# A helical minibinder against a RimJ/RimL N-acetyltransferase

An arginine stands out at this binding site, rising from a target strand to hydrogen-bond with the binder's first helix in a surface made largely of loops. The target is a RimJ/RimL-family protein N-acetyltransferase from Hyphomicrobiales, and the binder has 84 residues. Every structure and every verdict on binding here comes from computation rather than experiment.

Target sequence: MHLETDRLILRDWQDGDRDPFAEMGQDPEVMRFFPSLLSRRESDALIDKAMSKQAADGFCFVPVEEKATGRFLGFTGLSRPSYPKSLPFDPCVEIGWRFARSAWGKGYASEAAREWLRFGFATLGLDEVVAFTTRTNLKSQAVMQRIGMITRPEDDFPHPMLASDHPLVEHVLYRLQKSSWSAAEPTPTR

Starting binder: MDDDEVEAVLISLYQPLLFGGEPKDIMEFLAIVAANRGLTKEEFLRVYAKVLERLGFPEDEVRRWVEEARRFAAENSDKYFAKR

Folding the sequences together gives this model.
Amino acid sequence: MHLETDRLILRDWQDGDRDPFAEMGQDPEVMRFFPSLLSRRESDALIDKAMSKQAADGFCFVPVEEKATGRFLGFTGLSRPSYPKSLPFDPCVEIGWRFARSAWGKGYASEAAREWLRFGFATLGLDEVVAFTTRTNLKSQAVMQRIGMITRPEDDFPHPMLASDHPLVEHVLYRLQKSSWSAAEPTPTR
Amino acid sequence: MDDDEVEAVLISLYQPLLFGGEPKDIMEFLAIVAANRGLTKEEFLRVYAKVLERLGFPEDEVRRWVEEARRFAAENSDKYFAKR
Repeated sequence: MHLETDRLILRDWQDGDRDPFAEMGQDPEVMRFFPSLLSRRESDALIDKAMSKQAADGFCFVPVEEKATGRFLGFTGLSRPSYPKSLPFDPCVEIGWRFARSAWGKGYASEAAREWLRFGFATLGLDEVVAFTTRTNLKSQAVMQRIGMITRPEDDFPHPMLASDHPLVEHVLYRLQKSSWSAAEPTPTR
Repeated sequence: MDDDEVEAVLISLYQPLLFGGEPKDIMEFLAIVAANRGLTKEEFLRVYAKVLERLGFPEDEVRRWVEEARRFAAENSDKYFAKR
């Protein structure tokens, strides 16, 4: 995988990414909308699974590198969810991101996500991309809105991996159709 | 392990399974949970069976995967599991 934006390189996982990714998984602000922090073993296992899924599907969540510094900023990408319980909108391709706290507030999530939408719609030929997060994750929802995704209250769903009384159980679903993306797209490249 | 502890384990699998949730993935991530919580091999196998049941896998499939997990636990005994 090699995609580029003005400031970012979206690329394959490297061994050097393991330390900074593990630091993100121990940061309670980065992990605020997830049920727990990640141990180093769990962090490394997530990378290994993302690499395996990329090999199988041709895409997954991949590192974001800052061009100016070579620094690992977090991950972004497209993925086919494979939870053991089906999501109410399966089959789908989701878009997602998670950034180190030092990378927040710079528009990186929107910048990377727009390139992933171009790749998904133009290169992969997808008809739809979805995103979902907890109802309280307003920052991620703002990114979803800025990249043109739409939510409807009737599409809200309880996450299948969480108990009905868990504080994070309620999720919102955003969608973007290729036709809507194409109609709104003024400058898709370089 | 009681129902509340099984539920806590299920919640802890939320993030690891974002990238894959086949019974083999569940087994591998649960072994990491076992190491973090100090579980024995026998505790790991009981929790794994209960997790698969809670996720809706058929009983015959649960049995097959628990046998696979038993081999996995034997091969990885010192890596993940407490001796008690």

Each mutant is compared with the parent sequence, meaning the best design up to that point.

## The end of helix 1 and its loop

G21L adds a side chain just past binder helix 1, where glycine makes a backbone-to-backbone hydrogen bond with target S82. The mutation is expected to hurt. The mutant cannot be placed on the target with confidence, so contacts offer no explanation, though the loop may need glycine's backbone freedom.

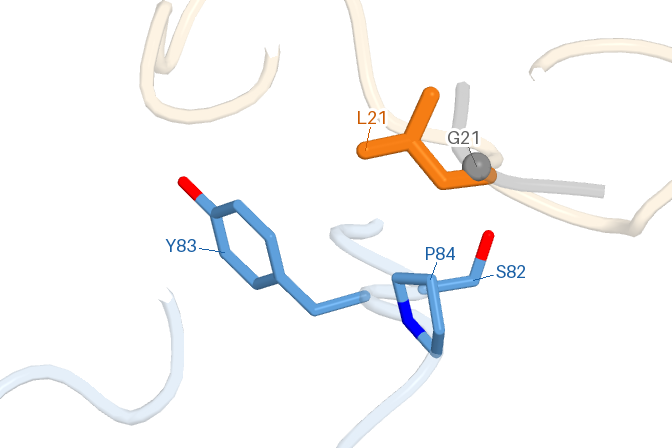
G21L near target S82, Y83 and P84, with the old residue in gray, the new one in orange and target residues in blue. The close-ups each come from a single predicted structure, whose polar contacts are dashed; a bond that most other predictions lack is treated as absent in the text.

L18H replaces a helix 1 leucine that rests against target Y83. The predicted effect is strongly positive, and this mutant becomes the parent sequence. Histidine keeps Y83, reaches target F61, S79 and P81, hydrogen-bonds to S79 and pairs its backbone with that of S82. Nearby, binder Q15 and P16 pick up target L46, and binder F19 picks up K53. A flat, polar ring probably suits this mix of aromatic and hydroxyl groups.

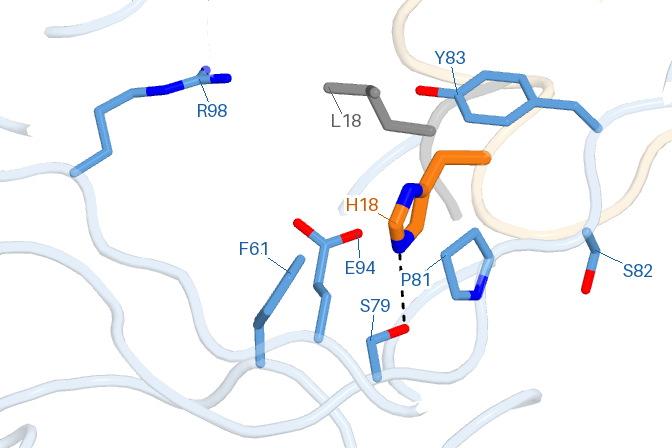
L18H among target F61, S79, P81, S82 and Y83.

## Helix 2 and the neighboring end of helix 1

N36D puts a charge on helix 2, where asparagine hydrogen-bonds to target S39. It is expected to help and is carried forward. Aspartate retains that bond and adds a salt bridge to target R41, which apparently outweighs repulsion from the nearby E42.

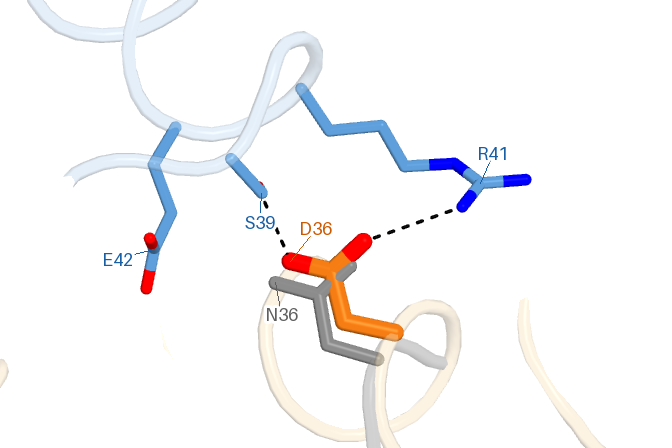
N36D beside target S39, R41 and E42.

H18P removes the histidine lying among target F61, S79, P81 and Y83. The predicted effect is negative. Proline still meets P81 and Y83 and bonds to S82 through its backbone, but F61 and S79 drop away. Their loss is a likely cause, and proline may also strain the helix.

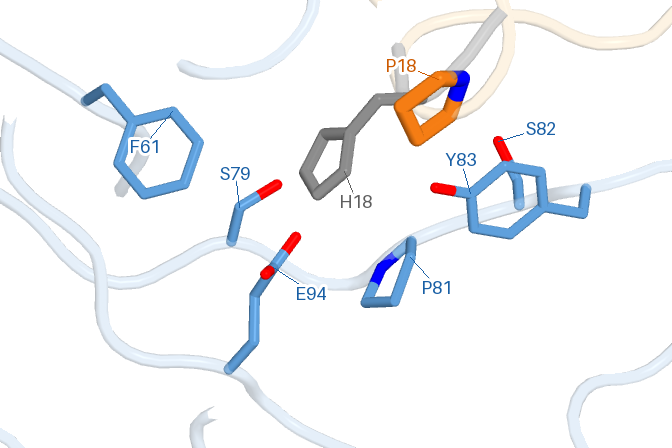
H18P with target F61, S79, P81, S82 and Y83.

A35V enlarges a helix 2 alanine that touches target R41. The prediction is essentially unchanged, so alanine stays. Valine touches the same arginine and finds no further partner for its extra carbons.

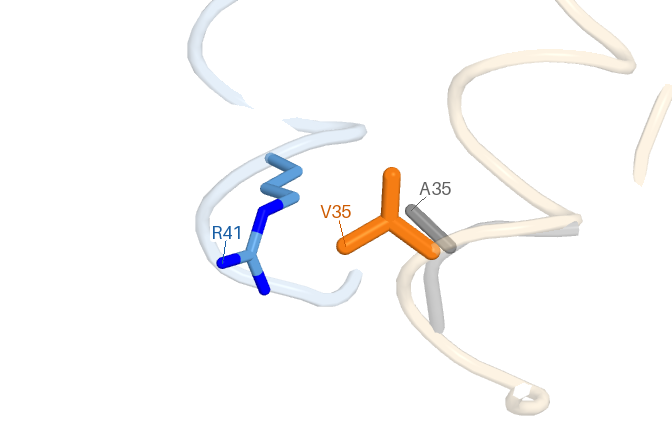
A35V next to target R41.

I32D changes a helix 2 isoleucine that lies against target R41 and E42. This is expected to hurt badly. Aspartate remains beside R41 without forming a salt bridge, and contact with E42 is lost. Isoleucine probably covers the hydrocarbon stems of these charged residues, something a short carboxylate does poorly.

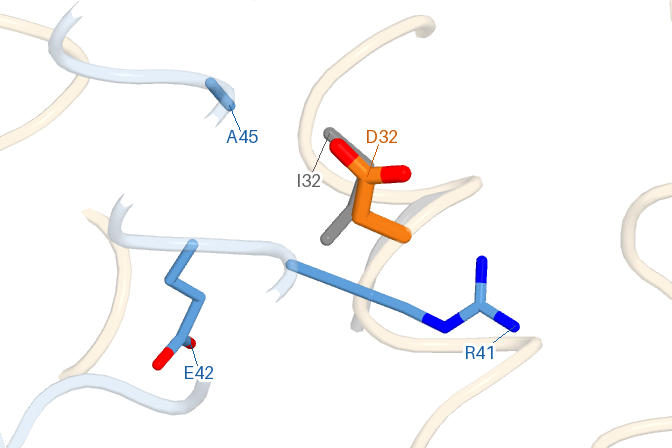
I32D facing target R41, E42 and A45.

A35Y puts a large ring in place of the alanine next to target R41. Its predicted effect is negative. Tyrosine also touches R41, and binder R54 gains a backbone hydrogen bond with target K85, but binder D36 loses its salt bridge to R41. The ring may displace the arginine where the smaller valine does not.

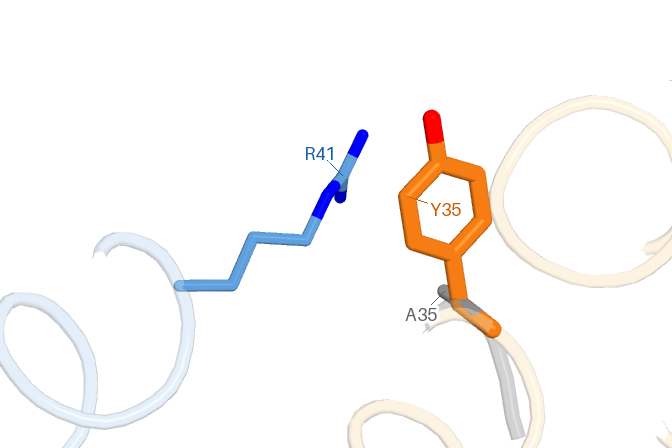
A35Y next to target R41.

F19N replaces the helix 1 phenylalanine nestled among target L46, K49, A50, K53, C60 and F61. A large negative effect is predicted. Of those neighbors, asparagine keeps only K53, while binder P16, L17 and H18 lose target L46, M161 and F61, respectively. Gains elsewhere, including backbone hydrogen bonds with target S82 and Y83, seem unable to offset an emptied hydrophobic pocket.

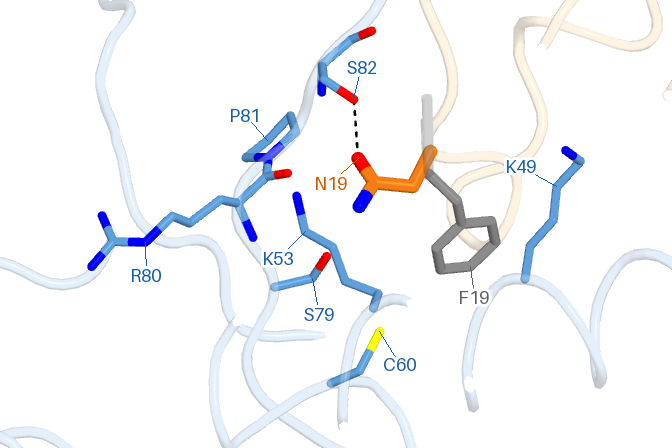
F19N with target K49, K53, C60 and S82.

## The binding face of helix 1

I11A trims an isoleucine that contacts target P35 and H166. The mutation is expected to help, and it joins L18H and N36D in the parent sequence. Alanine keeps P35 and gives up H166, while binder Y14 gains packing against target H171 and a backbone hydrogen bond with Y83. Less bulk may let that tyrosine, a helical turn away, settle more closely.

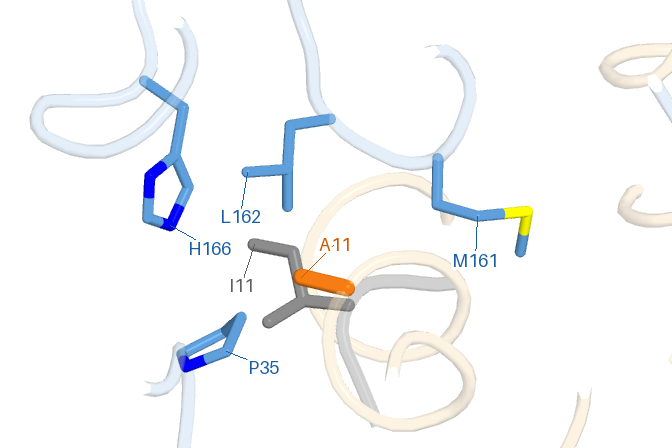
I11A near target P35, M161, L162 and H166.

Y14T shortens that tyrosine, which touches target F34, P35, H159, L162 and H171 and hydrogen-bonds with H171 and Y83. The predicted effect is strongly negative. Threonine holds only H159 and L162, and the binder shifts on the target. Some new contacts form, but binder Q15 loses target L38 and L46. The long ring probably fixes the helix in place by spanning separate target loops.

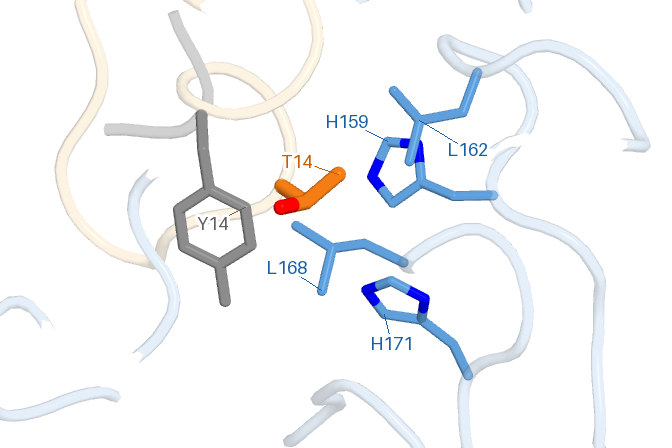
Y14T near target H159, L162, L168 and H171, with the old binder laid onto the new pose.

Q15N takes a methylene from a glutamine that touches target F34, L38 and L46 and hydrogen-bonds to R98, the strand arginine. It is expected to hurt. Asparagine preserves the R98 bond and the L46 contact but misses F34 and L38. Shorter reach is the likely cost, despite a new backbone hydrogen bond between binder G20 and target S82.

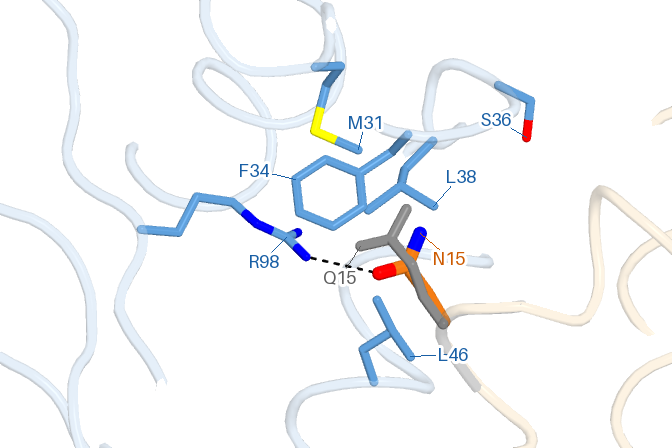
Q15N among target F34, L38, L46 and R98.

F19E introduces an acid where phenylalanine sits between the target helix bearing K49 and K53 and the C60–F61 segment. This mutation is expected to hurt a great deal. Glutamate touches only K49 and forms no salt bridge, and binder E7, L17 and F29 lose contacts too. Together with F19N, this suggests that the pocket needs nonpolar bulk despite its lysines.

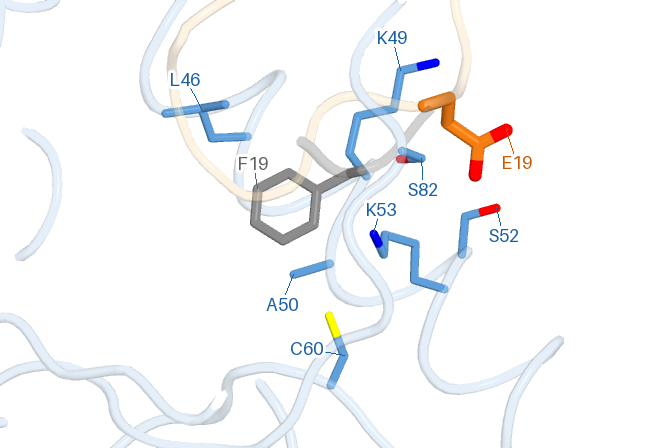
F19E with target L46, K49, A50, K53 and C60.

H18P, now made in the parent sequence carrying A11, again removes the histidine that contacts target F61, S79, P81 and Y83. Here the predicted effect is strongly negative. Proline retains Y83 and the backbone pairing with S82 but loses P81 as well as F61 and S79. Binder Y14 also loses its bond with target Y83, which may help explain the larger penalty in this background.

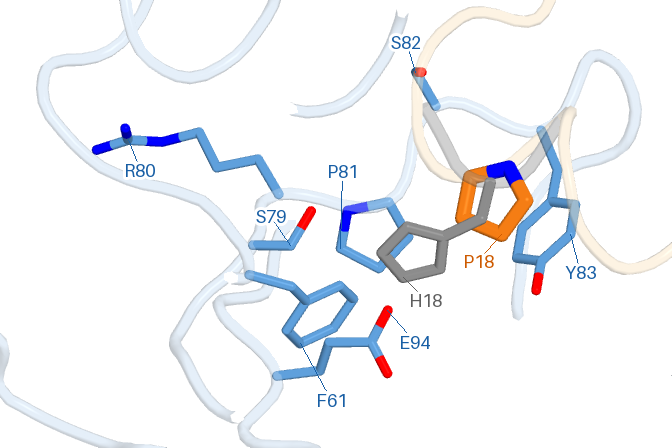
H18P beside target F61, S79, P81, S82 and Y83.

## Contacts near target R98 and P84

Q15E swaps in an acid for the glutamine that bonds to target R98 and touches F34, L38 and L46. The predicted effect is neutral, and the parent sequence stands. Glutamate forms a salt bridge with R98 and keeps F34 and L46, though not L38. The cost of partly burying a charge may cancel the attraction.

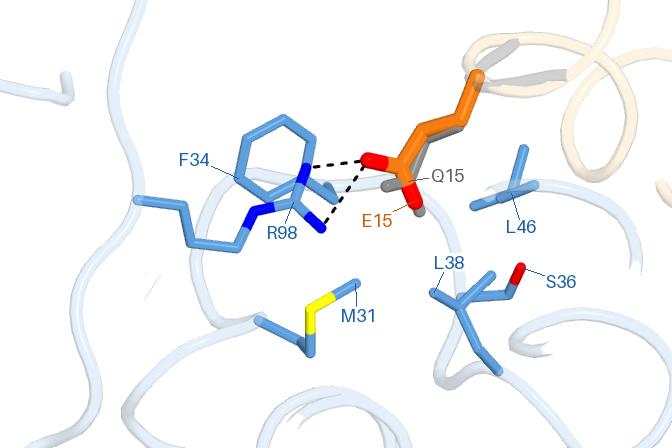
Q15E among target F34, L38, L46 and R98.

I26F alters a helix 2 isoleucine that only grazes target P84. It is expected to hurt. Phenylalanine finds no lasting target partner, and binder A35 loses touch with target R41. The contacts explain little, although the ring might disturb how helix 2 sits.

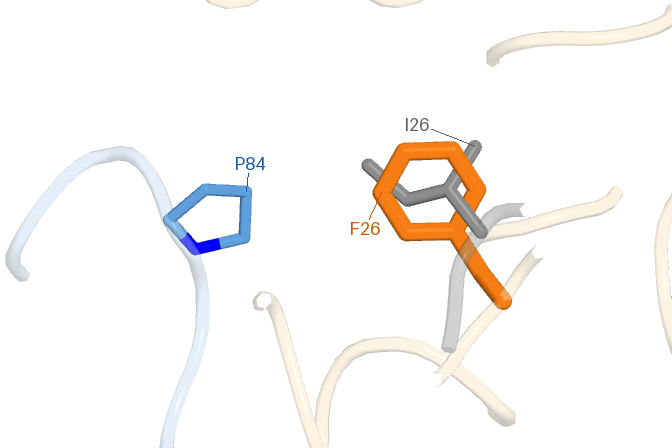
I26F near target P84.

Q15M exchanges the glutamine beside target F34, L38, L46 and R98 for a nonpolar chain of similar length. It is expected neither to help nor to hurt, so glutamine is kept. Methionine gives up the R98 bond, retains the other neighbors and adds target M31, while binder E7 loses target A163. Across the mutants at this position, reaching F34 seems to matter more than bonding to R98.

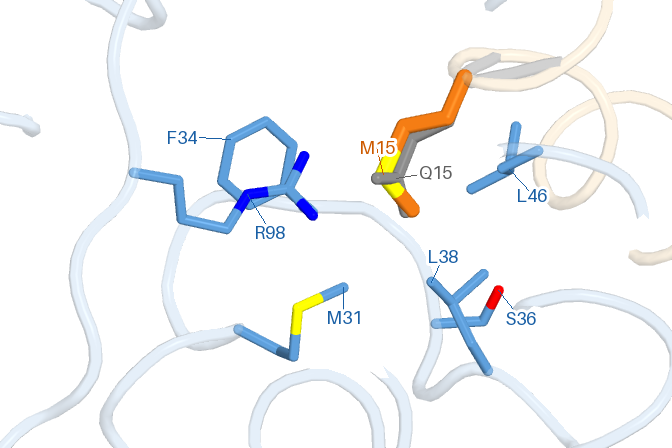
Q15M among target M31, F34, L38, L46 and R98.

## The whole interface

The best design carries I11A, L18H and N36D. Its interface is modelled with confidence, and its predicted binding is far better than that of the starting binder.

Final binder: MDDDEVEAVLASLYQPLHFGGEPKDIMEFLAIVAADRGLTKEEFLRVYAKVLERLGFPEDEVRRWVEEARRFAAENSDKYFAKR

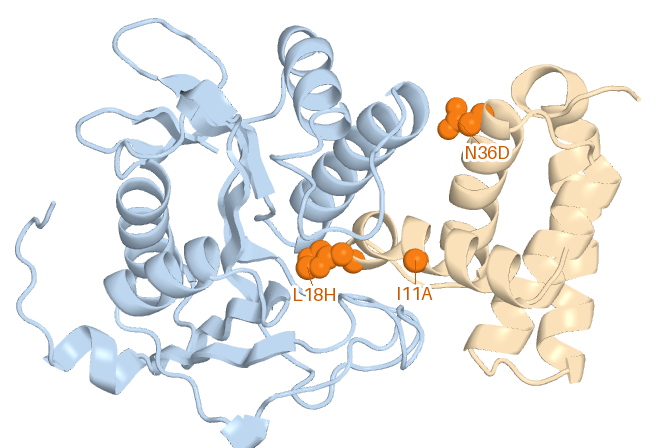
The final complex, with the target in pale blue, the binder in pale orange and the side chains that differ from the start as orange spheres.

The predictions favor an interface carried by rings on binder helix 1. Tyrosine at 14 spans target P35 and H171, histidine at 18 combines packing with a hydrogen bond to target S79, and phenylalanine at 19 fills the pocket by target L46 and F61. Around these, they favor a small residue at binder position 11, glycine at 21, and a side chain at 15, polar or not, long enough to reach target F34.

On helix 2, the predictions favor isoleucine at 26, nonpolar packing at 32, a small side chain at 35 and aspartate at 36 to pair with target R41. They disfavor shortening 14 or 15, proline at 18, polar replacements at 19, and large rings at 26 or 35. A nearby lysine or arginine is not reason enough to add an acid: the modelled benefit comes at 36, which is already polar, whereas acids at 19 and 32 sacrifice packing and gain no salt bridge.